The site on this target, a transcriptional repressor from the Patescibacteria group, poses a problem of mixed chemistry. Its helices present aromatic and aliphatic side chains interspersed with arginines, while a neighbouring loop is acidic. A binder has to cover the greasy parts without burying charges that lack a partner.

Target sequence: MILDKKKVEQNRKSTRLTAQKKTILASIRRFWPIHPTPQMVFRSVKKKIPNISLGTVYRNVNSLRVSGYIEEITIPDEPSRLDSRVDDHFHFRCEHCGEIADVENPKLIRLAKQTLKEKGYLAMRSNLMYSGLCQKCRKNKASVAIECCAHGKMKTELPRLKKNCQLCNFEEECSYHTIK

Starting design, a 70-residue minibinder: NRLLRQMVRNFRRQLRYYQRLARSGRLSAAQRARYRREVRLEIGDIASVGNSRPFRRLRRAYARVARALQ

Modelled complex:
């Protein structure tokens, strides 16, 4: 019996991803450009696999991350988010709506890596994230009045920003500060 | 085990987020109703994992947040 080397290789790769893992991975990818939590993935996958447990989802998510199919976005004091993209890019988190956006700037990525290399570091992974207000939340007429302190102190009250916030110090009047 | 610890950590982080929302005092009635529903879904998810002490504590804490969002 003669085995096709490419067919055997593809079968081994397909066997490494169980049906549950494939379903979970597909769910994470379908969320794009939204970055879901494991709980959001669980609720989505449960529609397709009604008897799946949250523990099974966590186990498979961890396996997919270790195998390089997804990345984890760590947010201080919030649940981690899952990223179906594994290439270097940046994130922006809106403190009002909680959404995470991908930010594309190859020049910025190259500059950051070069800077670290000049300091003698090897940049292997990035988790660069800025937080603030997304364009939609800055302009939303129905938004709750938001206060923030831009002078180097983070407020623990969300989605609230200070009326005299320096977050928009380059724009004295923003949509959130004019809603009183 | 480590999976359970990971789940507890994520639920605790999410709890802190909902606690901050509940304390903000700036939520509309629609937002309060939305977040109350989300918190109740999380209680169900926690219950689906099991009834060990960390998850019992989480359910009670989430229930308190749901009441604060009424």
């Amino acid at each position: 019996m003669i085995l096709d080397k490419k067919k055997v290789e593809q079968n081994r790769k397909s066997t490494r991803l169980t049906a549950q893992k494939k379903t979970i991975l597909a769910s994470i990818r379908r969320f794009w450009p939204i970055h879901p939590t494991p709980q959001m993935v669980f609720r989505s996958v449960k529609k397709k696999i009604p008897n799946i447990s949250l523990g099974t989802v966590y186990r498979n998510v961890n396996s997919l991350r270790v195998s390089g199919y997804i990345e984890e976005i760590t947010i201080p004091d919030e649940p981690s988010r899952l990223d179906s993209r594994v290439d270097d890019h940046f994130h922006f988190r809106c403190e009002h709506c909680g959404e995470i956006a991908d930010v594309e700037n190859p020049k910025l990525i190259r500059l950051a890596k070069q800077t670290l290399k000049e300091k003698g570091y090897l940049a292997m992974r990035s988790n660069l994230m800025y937080s603030g207000l997304c364009q939609k939340c800055r302009k939303n007429k129905a938004s709750v009045a938001i206060e923030c302190c831009a002078h180097g102190k983070m407020k623990t009250e969300l989605p609230r920003l200070k009326k005299n916030c320096q977050l928009c110090n380059f724009e004295e009047e923003c949509s959130y500060h004019t809603i009183k | 085990n480590r999976l359970l610890r990971q789940m507890v950590r994520n639920f605790r982080r999410q709890l802190r987020y909902y606690q901050r929302l509940a304390r903000s005092g700036r939520l509309s009635a629609a937002q309060r109703a939305r977040y109350r529903r989300e918190v109740r879904l999380e209680i169900g998810d926690i219950a689906s994992v099991g009834n060990s002490r960390p998850f019992r504590r989480l359910r009670r804490a989430y229930a308190r947040v749901a009441r604060a969002l009424q």

Every structure and binding effect described here comes from computation, and none has been measured. Each round makes replacements in the baseline, the best binder so far, and is compared with it.

## Round 1: N10I/F11W

On this prediction, N10I/F11W would make binding weaker. In the binder's first helix, N10 hydrogen-bonds to target Y58 and F11 lies against target Q39 and L54. Isoleucine cannot make that bond and tryptophan needs more room, so either could be responsible. The variant has no reliable pose, and the baseline stays.

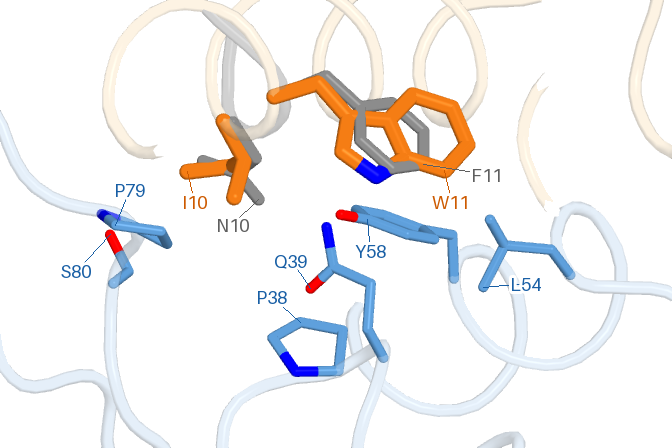
N10I/F11W laid onto the earlier pose near target Q39, L54 and Y58, with old side chains gray, new ones orange and target residues blue. Only one of the repeated predictions is pictured each time, with dashes for its possible hydrogen bonds; the discussion ignores those that don't recur across predictions.

## Round 2: E42L

Once E42L is in the sequence, predicted affinity is much higher. On the binder's second helix, E42 gives up a salt bridge with target R43, and the leucine rests against target Q39. Binder R20 also gains a hydrogen bond to the target backbone at D77. Nonpolar packing may be worth more here than the charge pair, especially as binder D45 still pairs with R43. E42L enters the baseline.

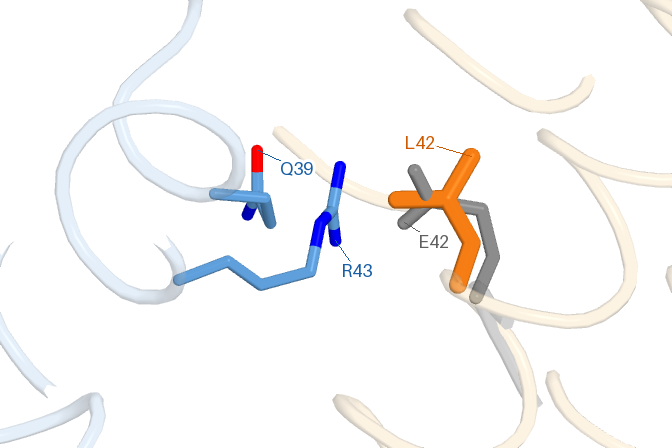
E42L with target Q39 and R43.

## Round 3: L3A/R20I

I'd call L3A/R20I a heavy loser for predicted binding. Binder L3 covers target G55, Y58 and R59, which alanine hardly reaches. Isoleucine at 20 meets target M154 but gives up the arginine's bonds to target D77 and E78. The pose moves, and binder Y17 loses target E78 and P79. Both ends of the first helix seem to loosen, and the pair is dropped.

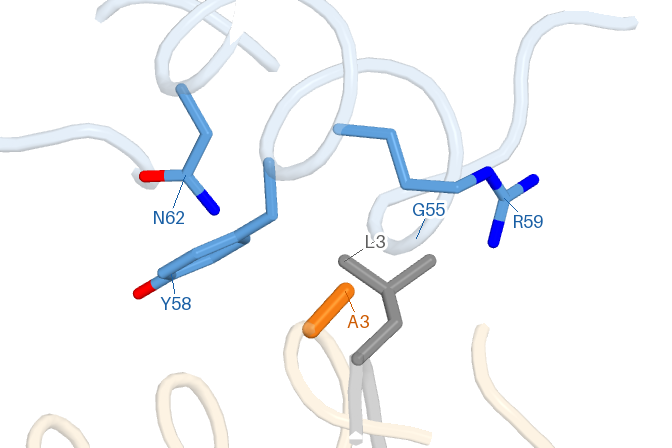
L3A with target G55, Y58, R59 and N62.

## Round 4: N10L/R16H

For N10L/R16H, the predicted outcome is a large loss of affinity. Leucine cannot keep binder N10's hydrogen bond to target Y58, and histidine, short and mostly neutral, is a poor substitute in binder R16's salt bridge with target D77. With no trustworthy pose, these explanations remain inferences. Neither replacement is kept.

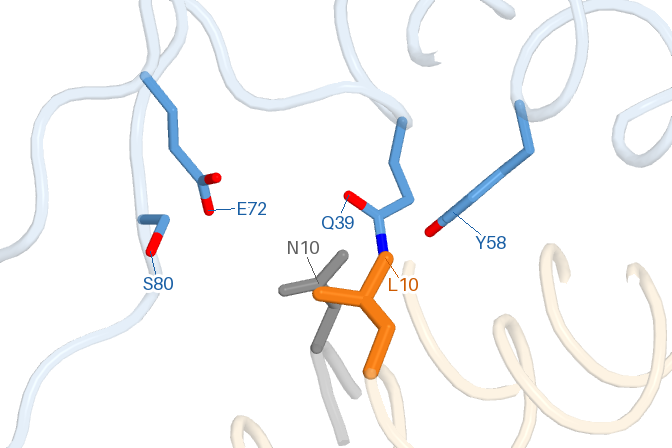
N10L with target Q39, Y58, E72 and S80.

## Round 5: F11K/D45N

The binder with F11K/D45N is a far weaker predicted hit than the baseline. Lysine puts a charge where binder F11 meets target Q39 and L54, while asparagine removes the charge that pairs binder D45 with target R43. Either could be costly. The complex cannot be modelled with confidence, and both are discarded.

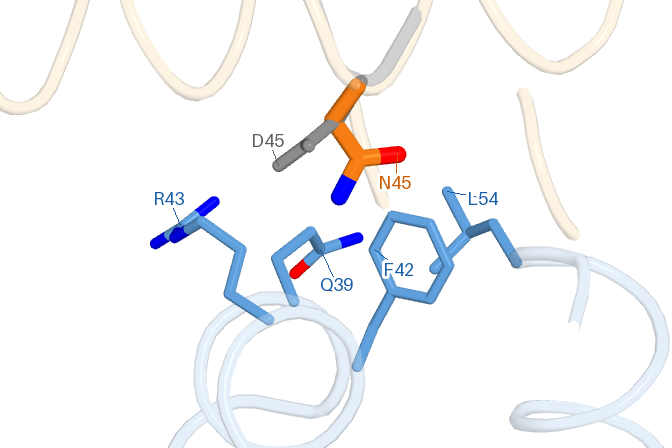
D45N laid onto the earlier pose, with target Q39, F42, R43 and L54.

## Round 6: Y17R

What Y17R does, basically, is reduce predicted binding. The binder's tyrosine lies against target E78 and P79, whereas the arginine hydrogen-bonds to the target backbone at C97. Binder R26 picks up target A142, but binder R20 loses its bond to target D77. The new contacts apparently do not repay the loss of a broad ring against the loop, so Y17 stays.

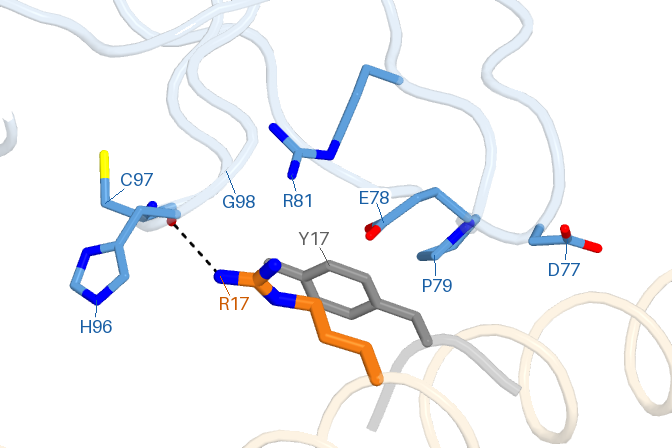
Y17R with target D77, E78, P79 and C97.

## Round 7: L41A

On this prediction, L41A would weaken binding. From the second helix, binder L41 leans on target R43, and alanine only grazes it. An arginine has a hydrocarbon stem as well as a charged tip, and leucine is probably long enough to cover that stem. L41 is retained.

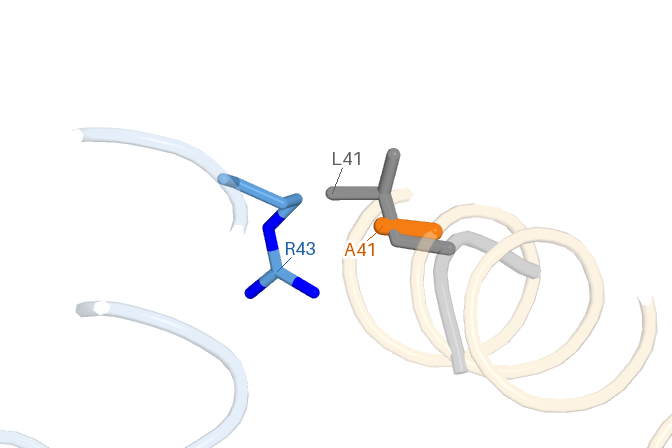
L41A with target R43.

## Round 8: M7Y/R13N

With M7Y/R13N in the sequence, expected affinity is much lower. Binder M7 fits across target L54, G55 and Y58, where a rigid ring may not sit as well as a flexible chain. Binder R13 touches target D77 and E78 and hydrogen-bonds to S80, a long reach for asparagine. No dependable pose emerges to show what happens, and the baseline stands.

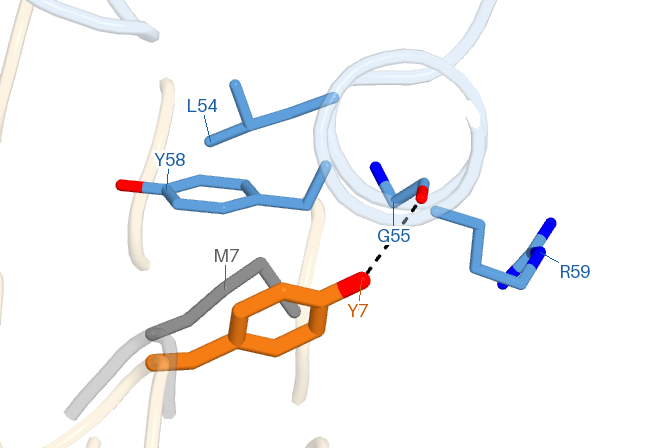
M7Y with target L54, G55, Y58 and R59.

## Round 9: R26I

I'd call R26I a loser for predicted binding. In the loop between the binder's helices, R26 only brushes target H96 and A145, while isoleucine settles against target H96 and A142. The contacts do not explain why closer packing fares worse. R26 stays.

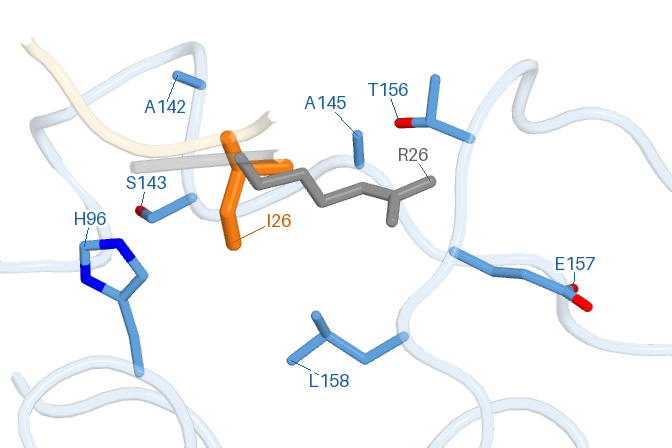
R26I with target H96, A142 and A145.

## Round 10: N10Q/Q14S

The predicted outcome for N10Q/Q14S is a gain of affinity. Binder Q10 still lies against target Y58 but trades the hydrogen bond there for bonds to the side chain and backbone of target S80. Serine at 14 keeps contact with target P79 and gives up a bond to target Q39, and binder R20's bond to target D77 also goes. Glutamine's extra reach is a plausible cause, though neither replacement is tested alone. Both join the baseline.

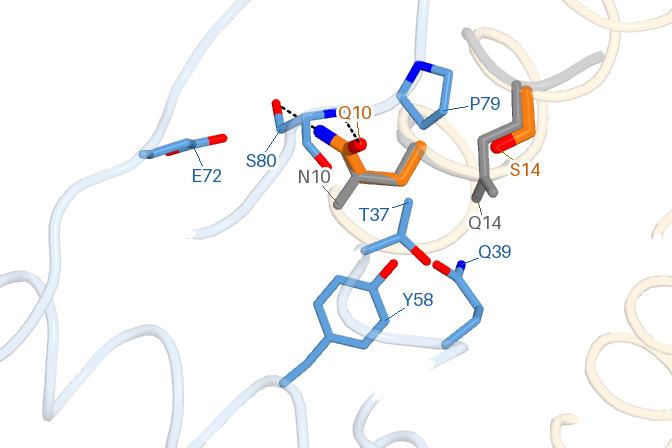
N10Q/Q14S with target Q39, Y58, P79 and S80.

## Round 11: M7Q/F11V

Carrying M7Q/F11V, the binder is a much weaker predicted hit than the baseline. Binder M7 and F11 together cover target L54 and its surroundings. Glutamine makes that cover more polar, and valine shrinks it and favors a helix less. The pose becomes too uncertain to interpret, and the pair is rejected.

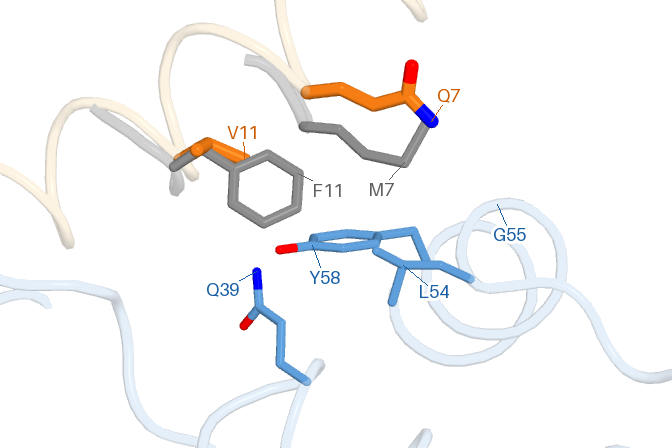
M7Q/F11V laid onto the earlier pose, with target Q39, L54, G55 and Y58.

## Round 12: Q6D

Q6D sharply reduces predicted binding. Binder Q6 rests on target Y58 and hydrogen-bonds to target N62, whereas aspartate holds no lasting contact, even though binder R20 regains its bond to target D77. Aspartate is shorter, charged and has no side-chain hydrogen to donate, any of which could matter. Q6 remains.

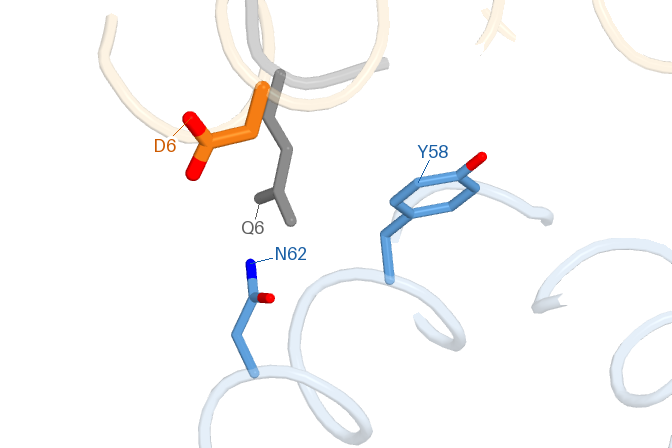
Q6D with target Y58 and N62.

## Round 13: R13G/Y17W

On this prediction, R13G/Y17W would make binding stronger. Glycine gives up binder R13's packing on target E78 and its hydrogen bond to target S80. Tryptophan keeps target E78 and exchanges P79 for C97 and G98. Binder R16 now packs against target D77 and binder R26 bonds to the target backbone at A142, while binder Q31 loses a bond to target H96. The larger ring may bridge the two target segments, and glycine may make room, but their shares cannot be separated. Both are carried forward.

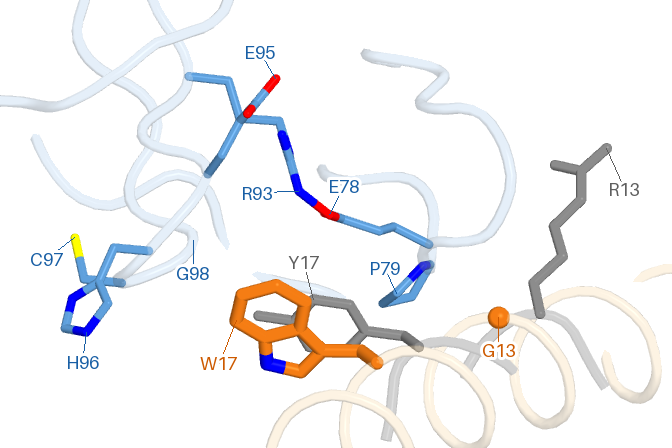
R13G/Y17W with target E78, P79, C97 and G98.

## Round 14: Q6A/Q10Y

Once Q6A/Q10Y is in place, predicted affinity is far lower. Alanine cannot keep binder Q6's hydrogen bond to target N62, and tyrosine may crowd the space binder Q10 fills among target Y58, P79 and S80. There is no credible pose to check this against. Both glutamines stay.

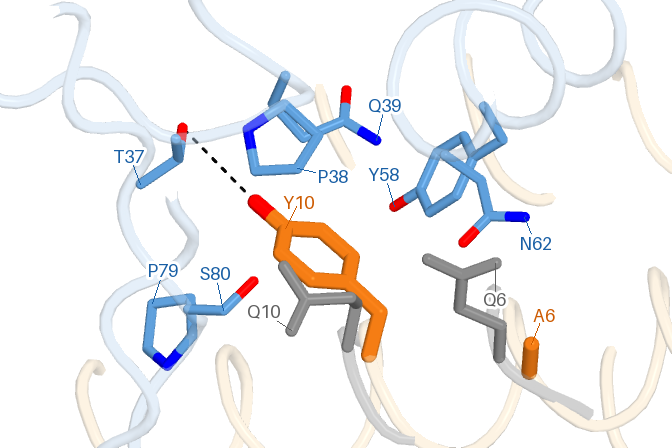
Q6A/Q10Y with target Y58, N62, P79 and S80.

## Round 15: R26H

I'd call R26H neutral for predicted binding. Histidine keeps contact with target A142 but loses binder R26's backbone hydrogen bond there and its packing on target I146. Those peripheral contacts seem to contribute little. The baseline keeps R26.

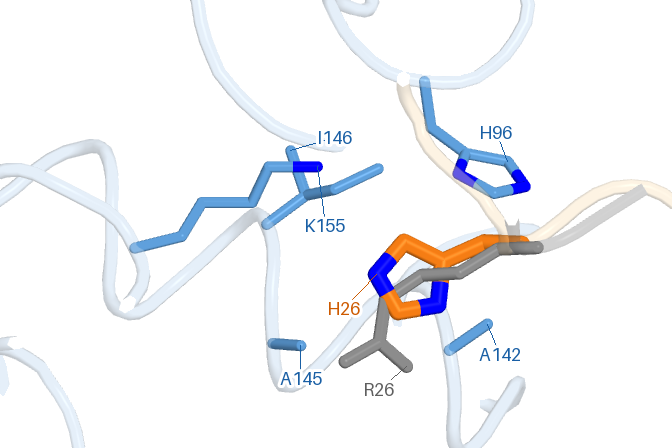
R26H with target H96, A142, A145 and I146.

## Round 16: Q10K/R26D

For Q10K/R26D, the predicted outcome is a loss of affinity. Binder K10 stays against target Y58 and S80 and forms a salt bridge with target E72. Binder D26 leaves target A142 and I146 to pair with target K141, and binder W17 gains contacts with target D77 and P79. However, binder Q6, F11 and D45 lose their packing on target Y58, Q39 and F42, respectively. The new charge pairs may come at the expense of the central fit, and neither replacement is kept.

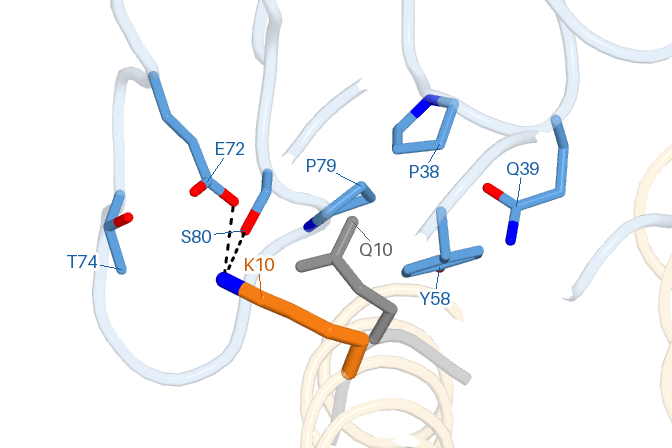
Q10K with target Y58, E72, P79 and S80.

## What the target wants

The best design overall comes from round 13 and carries N10Q/R13G/Q14S/Y17W/E42L. Its interface is confidently modelled, and it is predicted to bind far better than the start.

Final design: NRLLRQMVRQFRGSLRWYQRLARSGRLSAAQRARYRREVRLLIGDIASVGNSRPFRRLRRAYARVARALQ

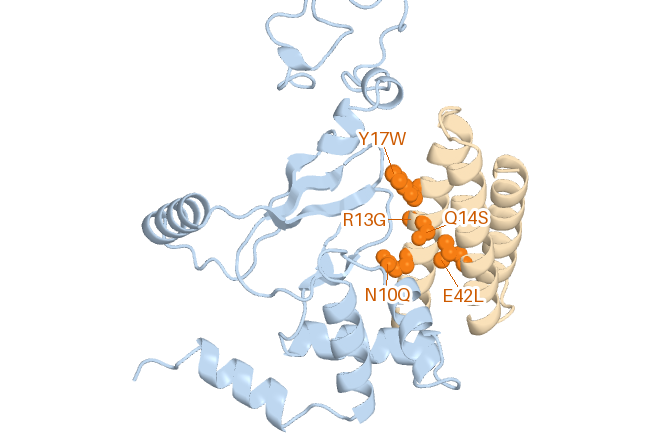
The whole final complex, with the target pale blue, the binder pale orange and side chains that differ from the start as orange spheres.

The predictions favor nonpolar binder side chains L3, M7, F11 and V49 over the target patch around L54, G55 and Y58, although the first three are replaced only in pairs and V49 is untested. Beside them, they favor long, neutral hydrogen-bonding groups: binder Q6 for target N62 and binder Q10 for target S80. Single replacements support leucines at binder positions 41 and 42, against target R43 and Q39.

A broad aromatic ring appears to suit binder position 17, beside target E78. The best design keeps salt bridges from binder R16, R20 and D45 to target D77, E78 and R43, though R20 also sits near the like charge of target R93. Binder position 26 accepts arginine or histidine.

The predictions argue against aspartate at binder position 6, arginine at 17, isoleucine at 26 and alanine at 41. On the less direct evidence of paired replacements, they also discourage hydrophobic or bulky groups at 10 and disturbing 7 and 11. An added salt bridge or hydrogen bond does not by itself improve predicted binding, particularly when existing packing is lost with it.